User: What is the target, and where does the nanobody sit on it?

Target: MLGRDVHTDIELAAEIAQGLPSGSLTHLVEELHPALSPQLIYALVGSDGALDLKQRNRERLSPSESDRLARLARIAVRAEEALGDRDTAYRWLGTHNRALEGRQPLELLGTDAGATEVQEVLVRIEHGVYG

Starting nanobody: QVQLVETGGGLVQPGGSLRLSCTASGFLVFFRSKTWYRQAPGKQRELVAVIRGAGGGTNYTDSVRGRFTISRDNTKNMVYLQMNSLKPEDTAVYYCNVENSSSWGQGTQVTVSS

The two are predicted to dock like this:
């Protein structure tokens, strides 16, 4: 019950399905700087070479790249809510976490299943159960 | 740096309508909850309406439920507050805010007067 569905409004869902503009990636990288390195974000969203070329050519992201980008953004905002501080939240995403078998939360955001695990940890943090 | 610009306020008679607009930029802003607040002279700022970033759910304070509608246009980075059946008690400066932001815009004055 507490695992919230990854919701976007209907218009965002349509934008993801058609592919977000590569500028969305640029904005997110800038918004998460410096607490979360661009290299980690690029590795999550797609291959390094393909993303770089798409940015230079102003191409749209693929639907799968767009989905991962939107998932990262949604989880980042959720982490802000749970941890109470933007810098702390973004550093947390890039920090190895014992509750996640020693993996970085960011590493798990490539799939819905991984994102659900990250959300469960955040729920526990927010309600004080983790500690 | 979140840029919050409220527009659409004005003078209107009781029973009239206004549509307030708020511009908010950034990609993360898309996923944050957006809230309209209002502050009448001599009173504390009060919540009016909220629209969740994910899931799109909305909620309203009791005094405006059924009369006001919060909505958004993600392609324009806009949040709206449609205000119908306005009453003198709705007179206030209206502010848009993004969840977890301590920054406030200038607000937009709504005056409902016969």
């Amino acid at each position: 019950m507490l695992g919230r569905d990854v919701h976007t409004d209907i218009e965002l869902a349509a934008e993801i399905a058609q592919g977000l503009p590569s500028g969305s990636l640029t904005h997110l990288v800038e918004e998460l700087h410096p607490a979360l390195s661009p290299q980690l974000i690029y590795a999550l969203v797609g291959s390094d070479g393909a993303l770089d070329l798409k940015q230079r050519n102003r191409e749209r992201l693929s639907p799968s790249e767009s989905d991962r980008l939107a998932r990262l953004a949604r989880i980042a905002v959720r982490a802000e809510e749970a941890l109470g501080d933007r810098d702390t939240a973004y550093r947390w995403l890039g920090t190895h976490n014992r509750a996640l078998e020693g993996r970085q939360p960011l590493e798990l955001l490539g799939t819905d299943a991984g994102a659900t695990e990250v959300q469960e940890v955040l729920v526990r943090i927010e309600h004080g159960v983790y500690g | 740096q979140v840029q919050l610009v409220e527009t659409g306020g004005g003078l209107v008679q009781p029973g009239g309508s206004l549509r307030l607009s708020c511009t908010a930029s950034g990609f993360l802003v898309f996923f944050r909850s957006k809230t309209w607040y209002r502050q009448a002279p001599g009173k504390q700022r009060e919540l009016v309406a909220v629209i969740r970033g994910a899931g799109g759910g909305t909620n309203y304070t009791d005094s405006v439920r059924g009369r006001f509608t919060i909505s958004r246009d993600n392609t324009k980075n806009m949040v709206y507050l449609q205000m119908n059946s306005l009453k003198p008690e709705d007179t206030a400066v209206y502010y848009c805010n993004v969840e977890n932001s301590s920054s406030w815009g200038q607000g937009t004055q709504v005056t409902v007067s016969s």

Reply: It is a DUF2384 domain-containing protein from a Gemmatimonadota bacterium, possibly just one domain. The site is mostly helical, with the target's Leu12, Leu28, Ala70, Ala73 and Val77 among charged residues such as Glu15, Glu31, Arg74 and Glu80.

All structures and binding effects here come from computation, not measurement. Numbering is sequential along each chain, rather than by an antibody scheme.

User: What does G26R/L28M/F30I/R52L do to the nanobody?

Reply: Predicted affinity falls sharply, and no reliable pose emerges. The binder's Leu28, in CDR1, originally packs against the target's Leu28, Glu31, Ala73 and Val77. Methionine may fit there less well, but four simultaneous mutations obscure the cause.

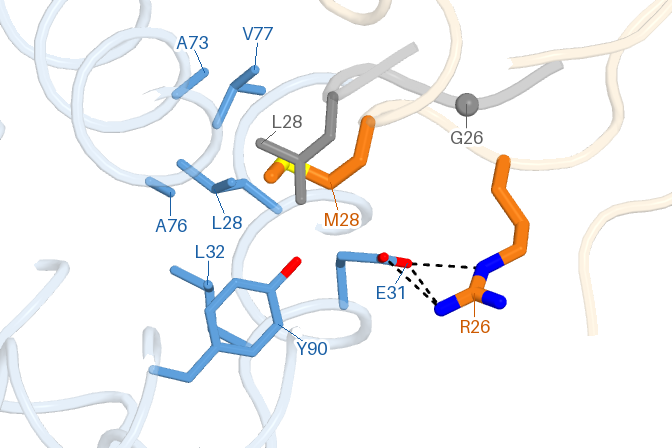
L28M and G26R near the target's Leu28, Glu31 and Val77, with old side chains gray, new ones orange and target residues blue. In every panel, a dashed line is a polar contact in that particular model; the discussion ignores those that don't recur across predictions.

User: And F27W/L28G?

Reply: This also brings a large fall in predicted affinity, with no dependable pose. The binder's Phe27 normally rests on a largely nonpolar target patch including Leu20, Leu28 and Leu69. Tryptophan may crowd it, while glycine removes the neighboring leucine's side chain.

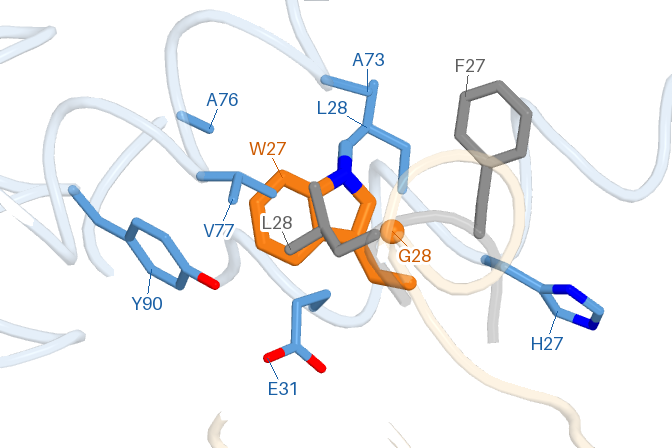
F27W and L28G beside the target's Leu28, Glu31 and Ala73.

User: What about G26D/F31Y?

Reply: Predicted affinity falls steeply, leaving the placement uncertain. The binder's Phe31 starts against the target's Leu12, Ala70, Ala73, Arg74 and Val77. Burying tyrosine's hydroxyl there could be costly, though the aspartate may contribute.

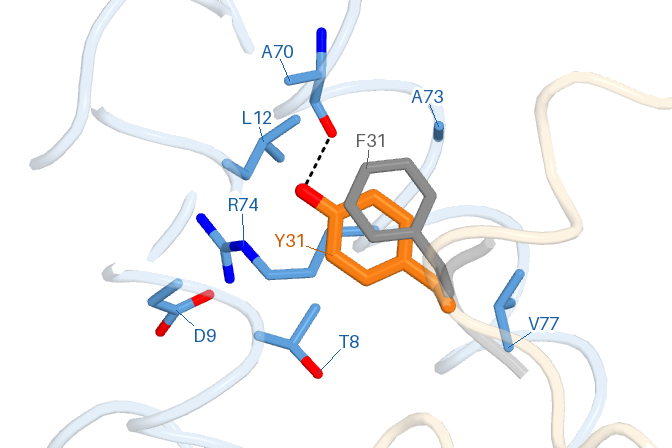
F31Y among the target's Leu12, Ala70 and Val77.

User: How does G26A/A54L fare?

Reply: Predicted affinity falls, and the pose is unresolved. The binder's Gly26 only grazes the target's Glu31, as Ala54 in CDR2 does the target's Arg74, so those contacts explain little.

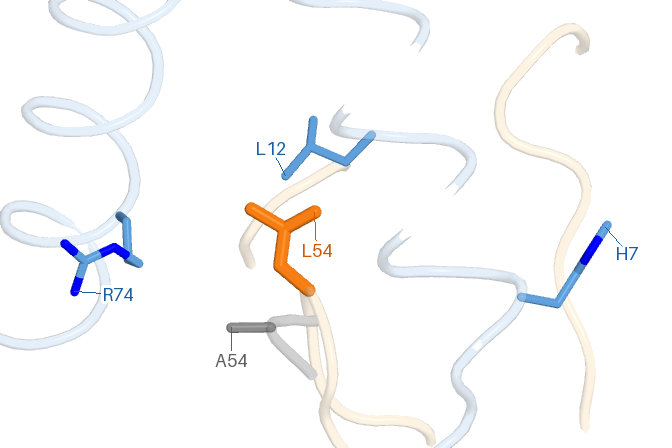
A54L near the target's His7, Leu12 and Arg74.

User: Next, F31Y/G55F/N100W/S101D?

Reply: The fall in predicted affinity is large, with no trustworthy pose. The binder's Gly55, Asn100 and Ser101 have little or no target contact to lose, which casts suspicion on the recurring tyrosine without isolating it.

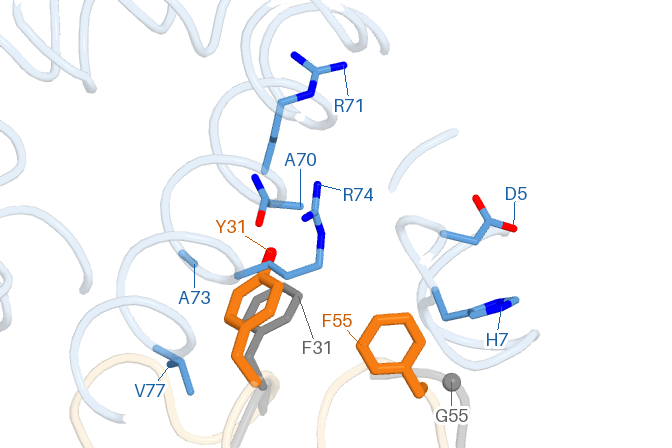
F31Y and G55F, overlaid on the earlier pose, near the target's Asp5, Ala70 and Arg74.

User: What happens with R32K/E99K?

Reply: Predicted affinity falls. The binder's Lys32 keeps arginine's packing on the target's Val77 and salt bridge to Glu80, but loses the hydrogen bond to Tyr90. Arginine's broader head may serve both partners better. In CDR3, Lys99 removes a like-charge pairing with the target's Glu81 but now scarcely reaches it.

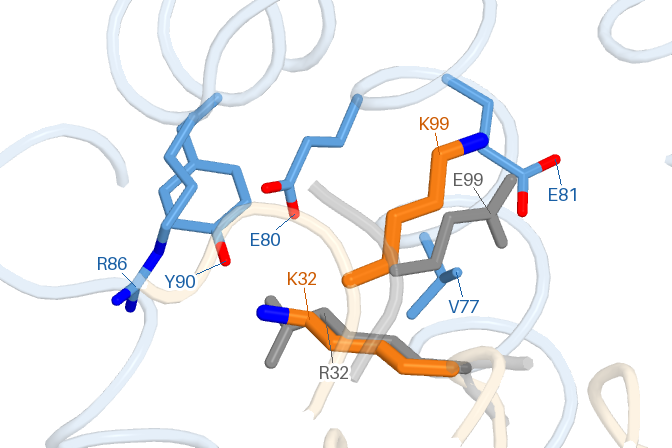
R32K and E99K near the target's Glu80, Glu81 and Tyr90.

User: And V29L/F31L?

Reply: Predicted affinity falls a long way, and no pose is convincing. The binder's Val29 is peripheral, so the likelier cause is leucine failing to fill the space occupied by its Phe31 ring.

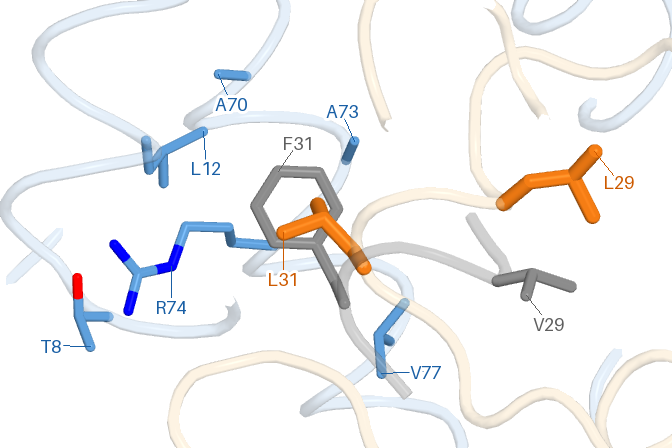
F31L and V29L near the target's Leu12, Ala73 and Val77.

User: What does G26T/F31G give?

Reply: A large fall in predicted affinity, without a settled pose. Glycine removes the binder's ring entirely, probably leaving the target's Leu12 and Val77 poorly covered. Threonine may also constrain the loop.

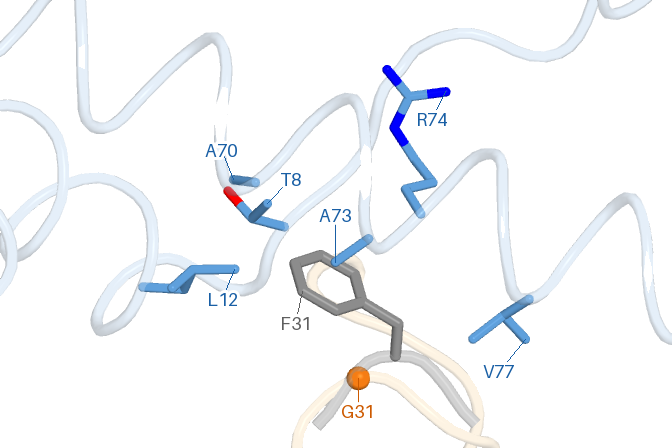
F31G, overlaid on the earlier pose, near the target's Leu12, Arg74 and Val77.

User: How about G26N/L28F/R52W/G55Q?

Reply: Predicted affinity falls heavily, and the model cannot place the nanobody reliably. Phenylalanine may be too bulky where the binder's Leu28 meets the target's Ala73 and Val77. The replaced CDR2 residues have no consistent contacts, though their replacements could matter.

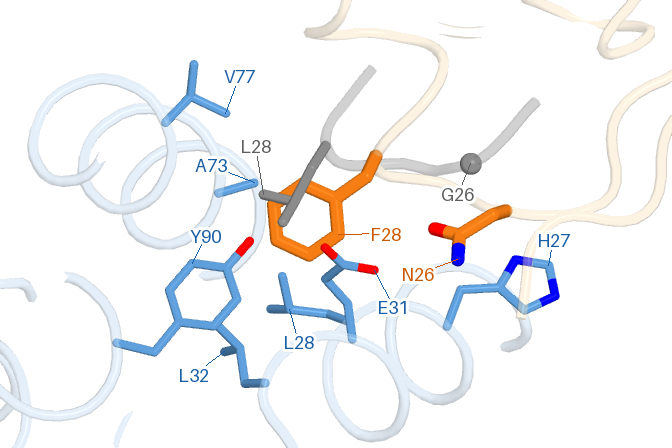
L28F and G26N near the target's Glu31, Ala73 and Val77.

User: What about F30R/A54E?

Reply: Predicted affinity rises, making this variant the current lead. The binder's Arg30 trades packing on the target's Leu12 for a salt bridge with Glu15, and its Glu54 forms another with the target's Arg74. Matching these charges plausibly outweighs the binder's Phe31 losing contact with the target's Ala70, though neither mutation is tested alone.

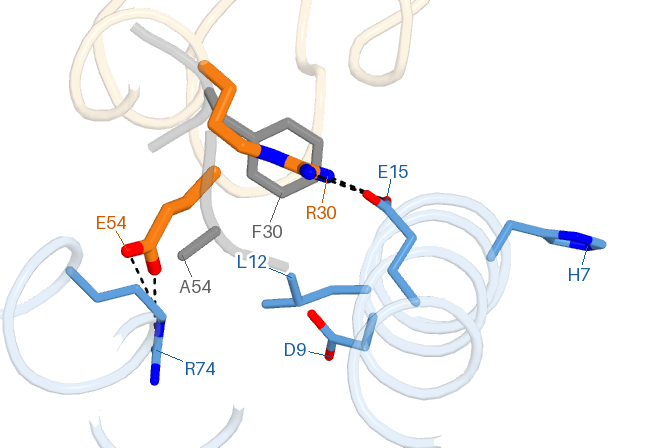
A54E and F30R near the target's Leu12, Glu15 and Arg74.

User: On that lead, what does G55S/E99K do?

Reply: Predicted affinity holds about steady, so the lead stays. The binder's Ser55 gains a backbone-to-backbone hydrogen bond with the target's Asp5. Its Lys99 sheds the repulsion from the target's Glu81 and keeps a backbone hydrogen bond to Arg86, all without evident net benefit.

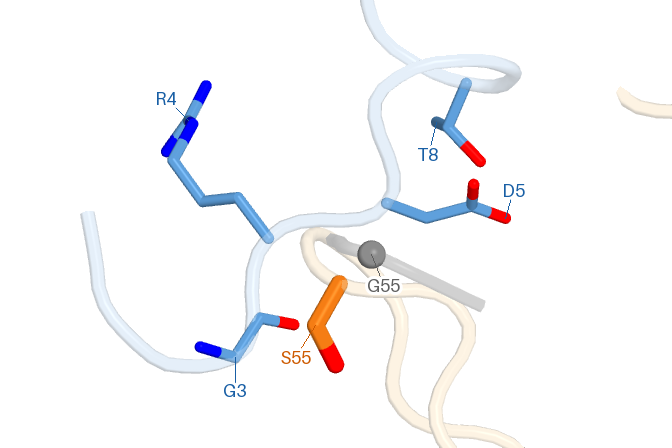
G55S beside the target's Arg4, Asp5 and Thr8.

User: And G26A/G55Y?

Reply: Predicted affinity falls. The binder's Ala26 now packs on the target's Glu31, Tyr55 on its Gly3 and Arg4, and the binder's Ser25 gains a backbone hydrogen bond to the target's His27. These added contacts don't explain the fall; losing glycine's backbone freedom might.

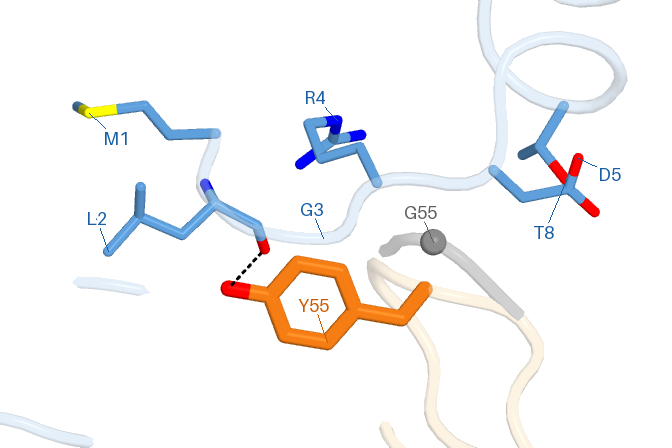
G55Y near the target's Gly3, Arg4 and Asp5.

User: What follows from R30I/G55D?

Reply: There is little change in predicted affinity, and the lead stands. The salt bridges to the target's Glu15 and Arg74 both disappear. New backbone hydrogen bonds, from the binder's Asp55 and Thr58 to the target's Arg4 and Gly3 respectively, may compensate, along with restored packing on its Ala70.

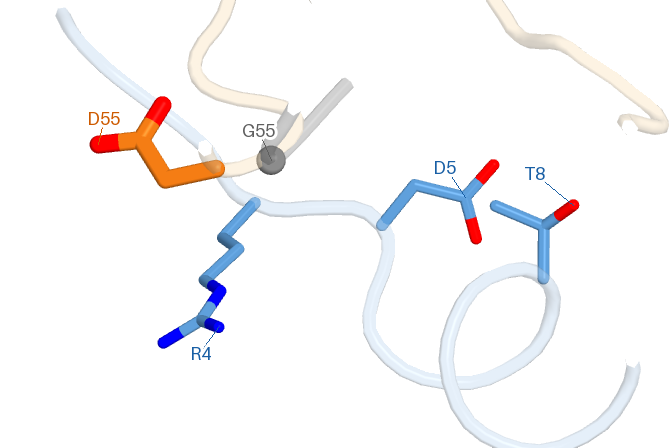
G55D beside the target's Arg4, Asp5 and Thr8.

User: How does G26D/L28V/R30P/G57N fare?

Reply: Predicted affinity falls markedly, with no credible pose. Valine shortens the binder's Leu28, proline restricts CDR1 and cannot pair with the target's Glu15, and aspartate may repel the target's Glu31. Their effects cannot be separated.

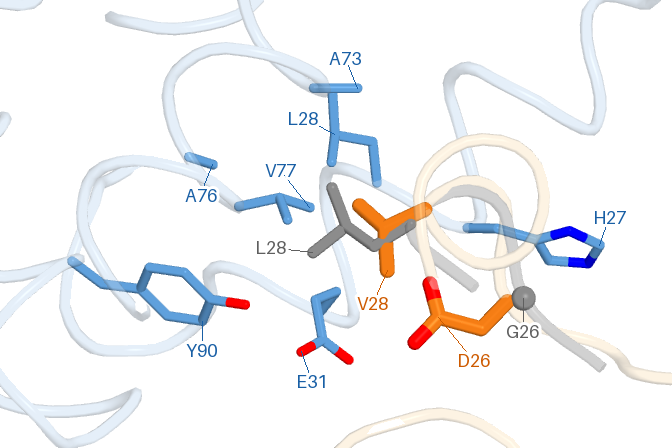
L28V and G26D near the target's Leu28, Glu31 and Val77.

User: And G26R/R32E/E54T/S101N?

Reply: Predicted affinity falls sharply. The binder's Glu32 faces the target's Glu80 with like charge, probably a major penalty, and its Thr54 merely packs on the target's Arg74. The binder's Arg26 gains a salt bridge to the target's Glu31 and a hydrogen bond to Tyr90, but also approaches the positive Arg86.

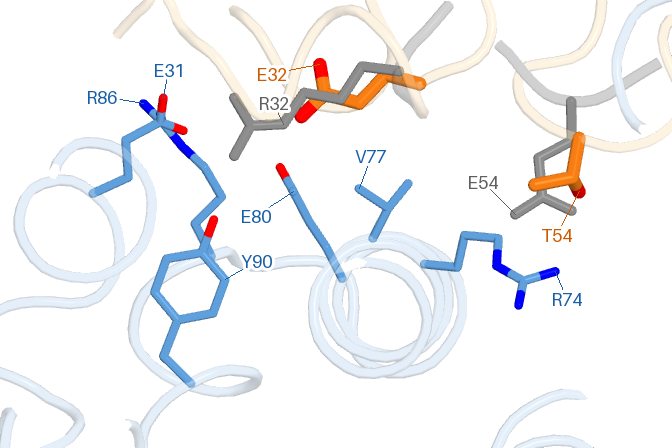
R32E and E54T near the target's Arg74, Glu80 and Tyr90.

User: What about G26T/F31D/R32D/G55Y?

Reply: Predicted affinity falls far below the lead's, and the pose is indeterminate. The binder's Asp31 would put charge against the target's nonpolar Leu12 and Val77, while its Asp32 would confront the target's Glu80. Either could be damaging.

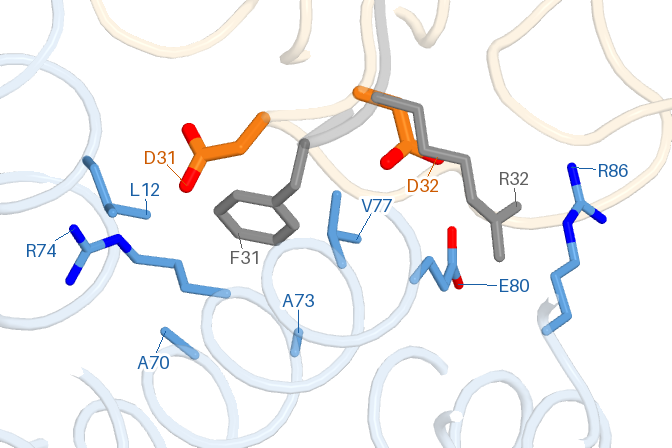
F31D and R32D, overlaid on the earlier pose, near the target's Leu12, Val77 and Glu80.

User: What does S33T/K34M/G55S/E99K do?

Reply: Predicted affinity rises, and this becomes the current lead. The pose shifts: the binder's Ser55 packs on the target's Thr8, its Leu28 gains the target's Ser24 and His27, and its Phe27 moves onto the target's Glu31. The binder's Thr33, Met34 and Lys99 make no consistent contact. Since G55S/E99K alone is neutral, S33T/K34M probably helps indirectly, perhaps by reshaping CDR1.

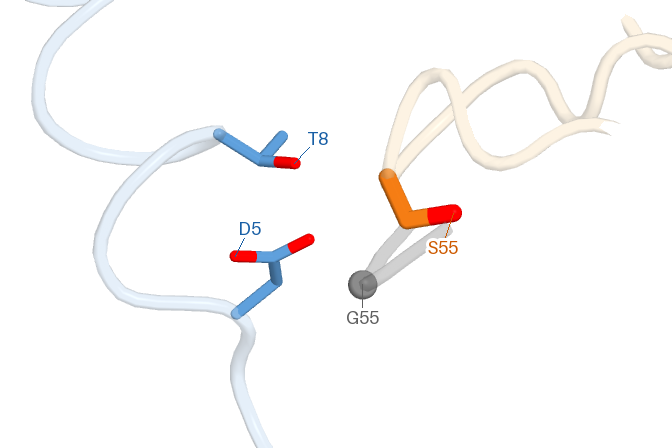
G55S beside the target's Asp5 and Thr8.

User: From there, F27K/R30M/S55T/G56N?

Reply: The result is a steep fall in predicted affinity, with no reliable placement. Lysine removes the binder's Phe27 ring, methionine cannot form a salt bridge with the target's Glu15, and threonine may disturb packing on the target's Thr8. No single culprit is established.

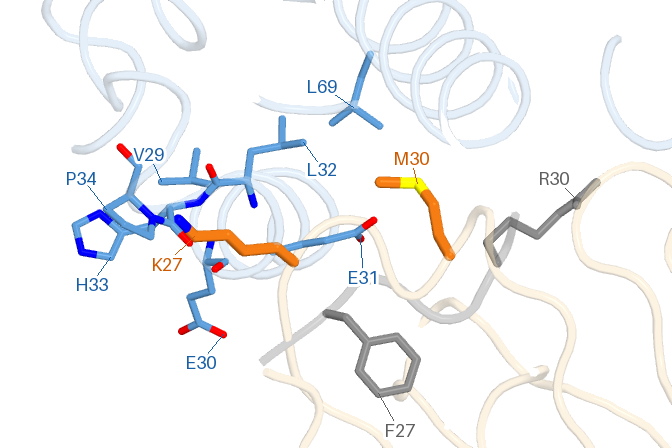
R30M and F27K, overlaid on the earlier pose, near the target's Glu30, Glu31 and Leu69.

User: Which design is best overall?

Reply: The one carrying F30R/A54E and S33T/K34M/G55S/E99K. Its predicted affinity is far above the starting design's, with moderate confidence in the interface.

Final nanobody: QVQLVETGGGLVQPGGSLRLSCTASGFLVRFRTMTWYRQAPGKQRELVAVIRGESGGTNYTDSVRGRFTISRDNTKNMVYLQMNSLKPEDTAVYYCNVKNSSSWGQGTQVTVSS

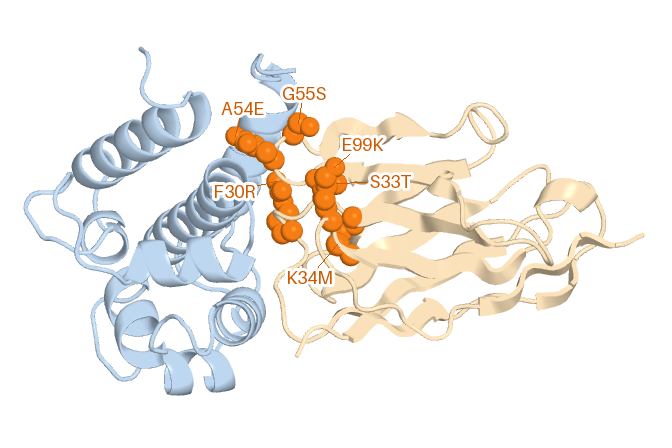
The final complex, target pale blue and binder pale orange, with side chains that differ from the start as orange spheres.

User: What does this target want from a binder?

Reply: The predictions favor a hydrophobic CDR1 flanked by matching charges. On the binder, that means keeping Phe27, Leu28 against the target's Ser24, His27 and Leu28, and Phe31 against its Leu12, Ala70, Ala73 and Arg74.

The binder's Arg32 suits the target's Glu31, Glu80 and Tyr90. Its Arg30 pairs with the target's Glu15, though that bridge appears replaceable, and its Glu54 no longer shows the bridge to the target's Arg74 in the final pose. The small Ser55 fits against the target's Thr8, in a design that also has Thr33 and Met34.

The predictions argue against an acid at binder position 32 and against replacing its Gly26, Phe27, Leu28 or Phe31. Predicted affinity falls in every such variant, although each carries other mutations too.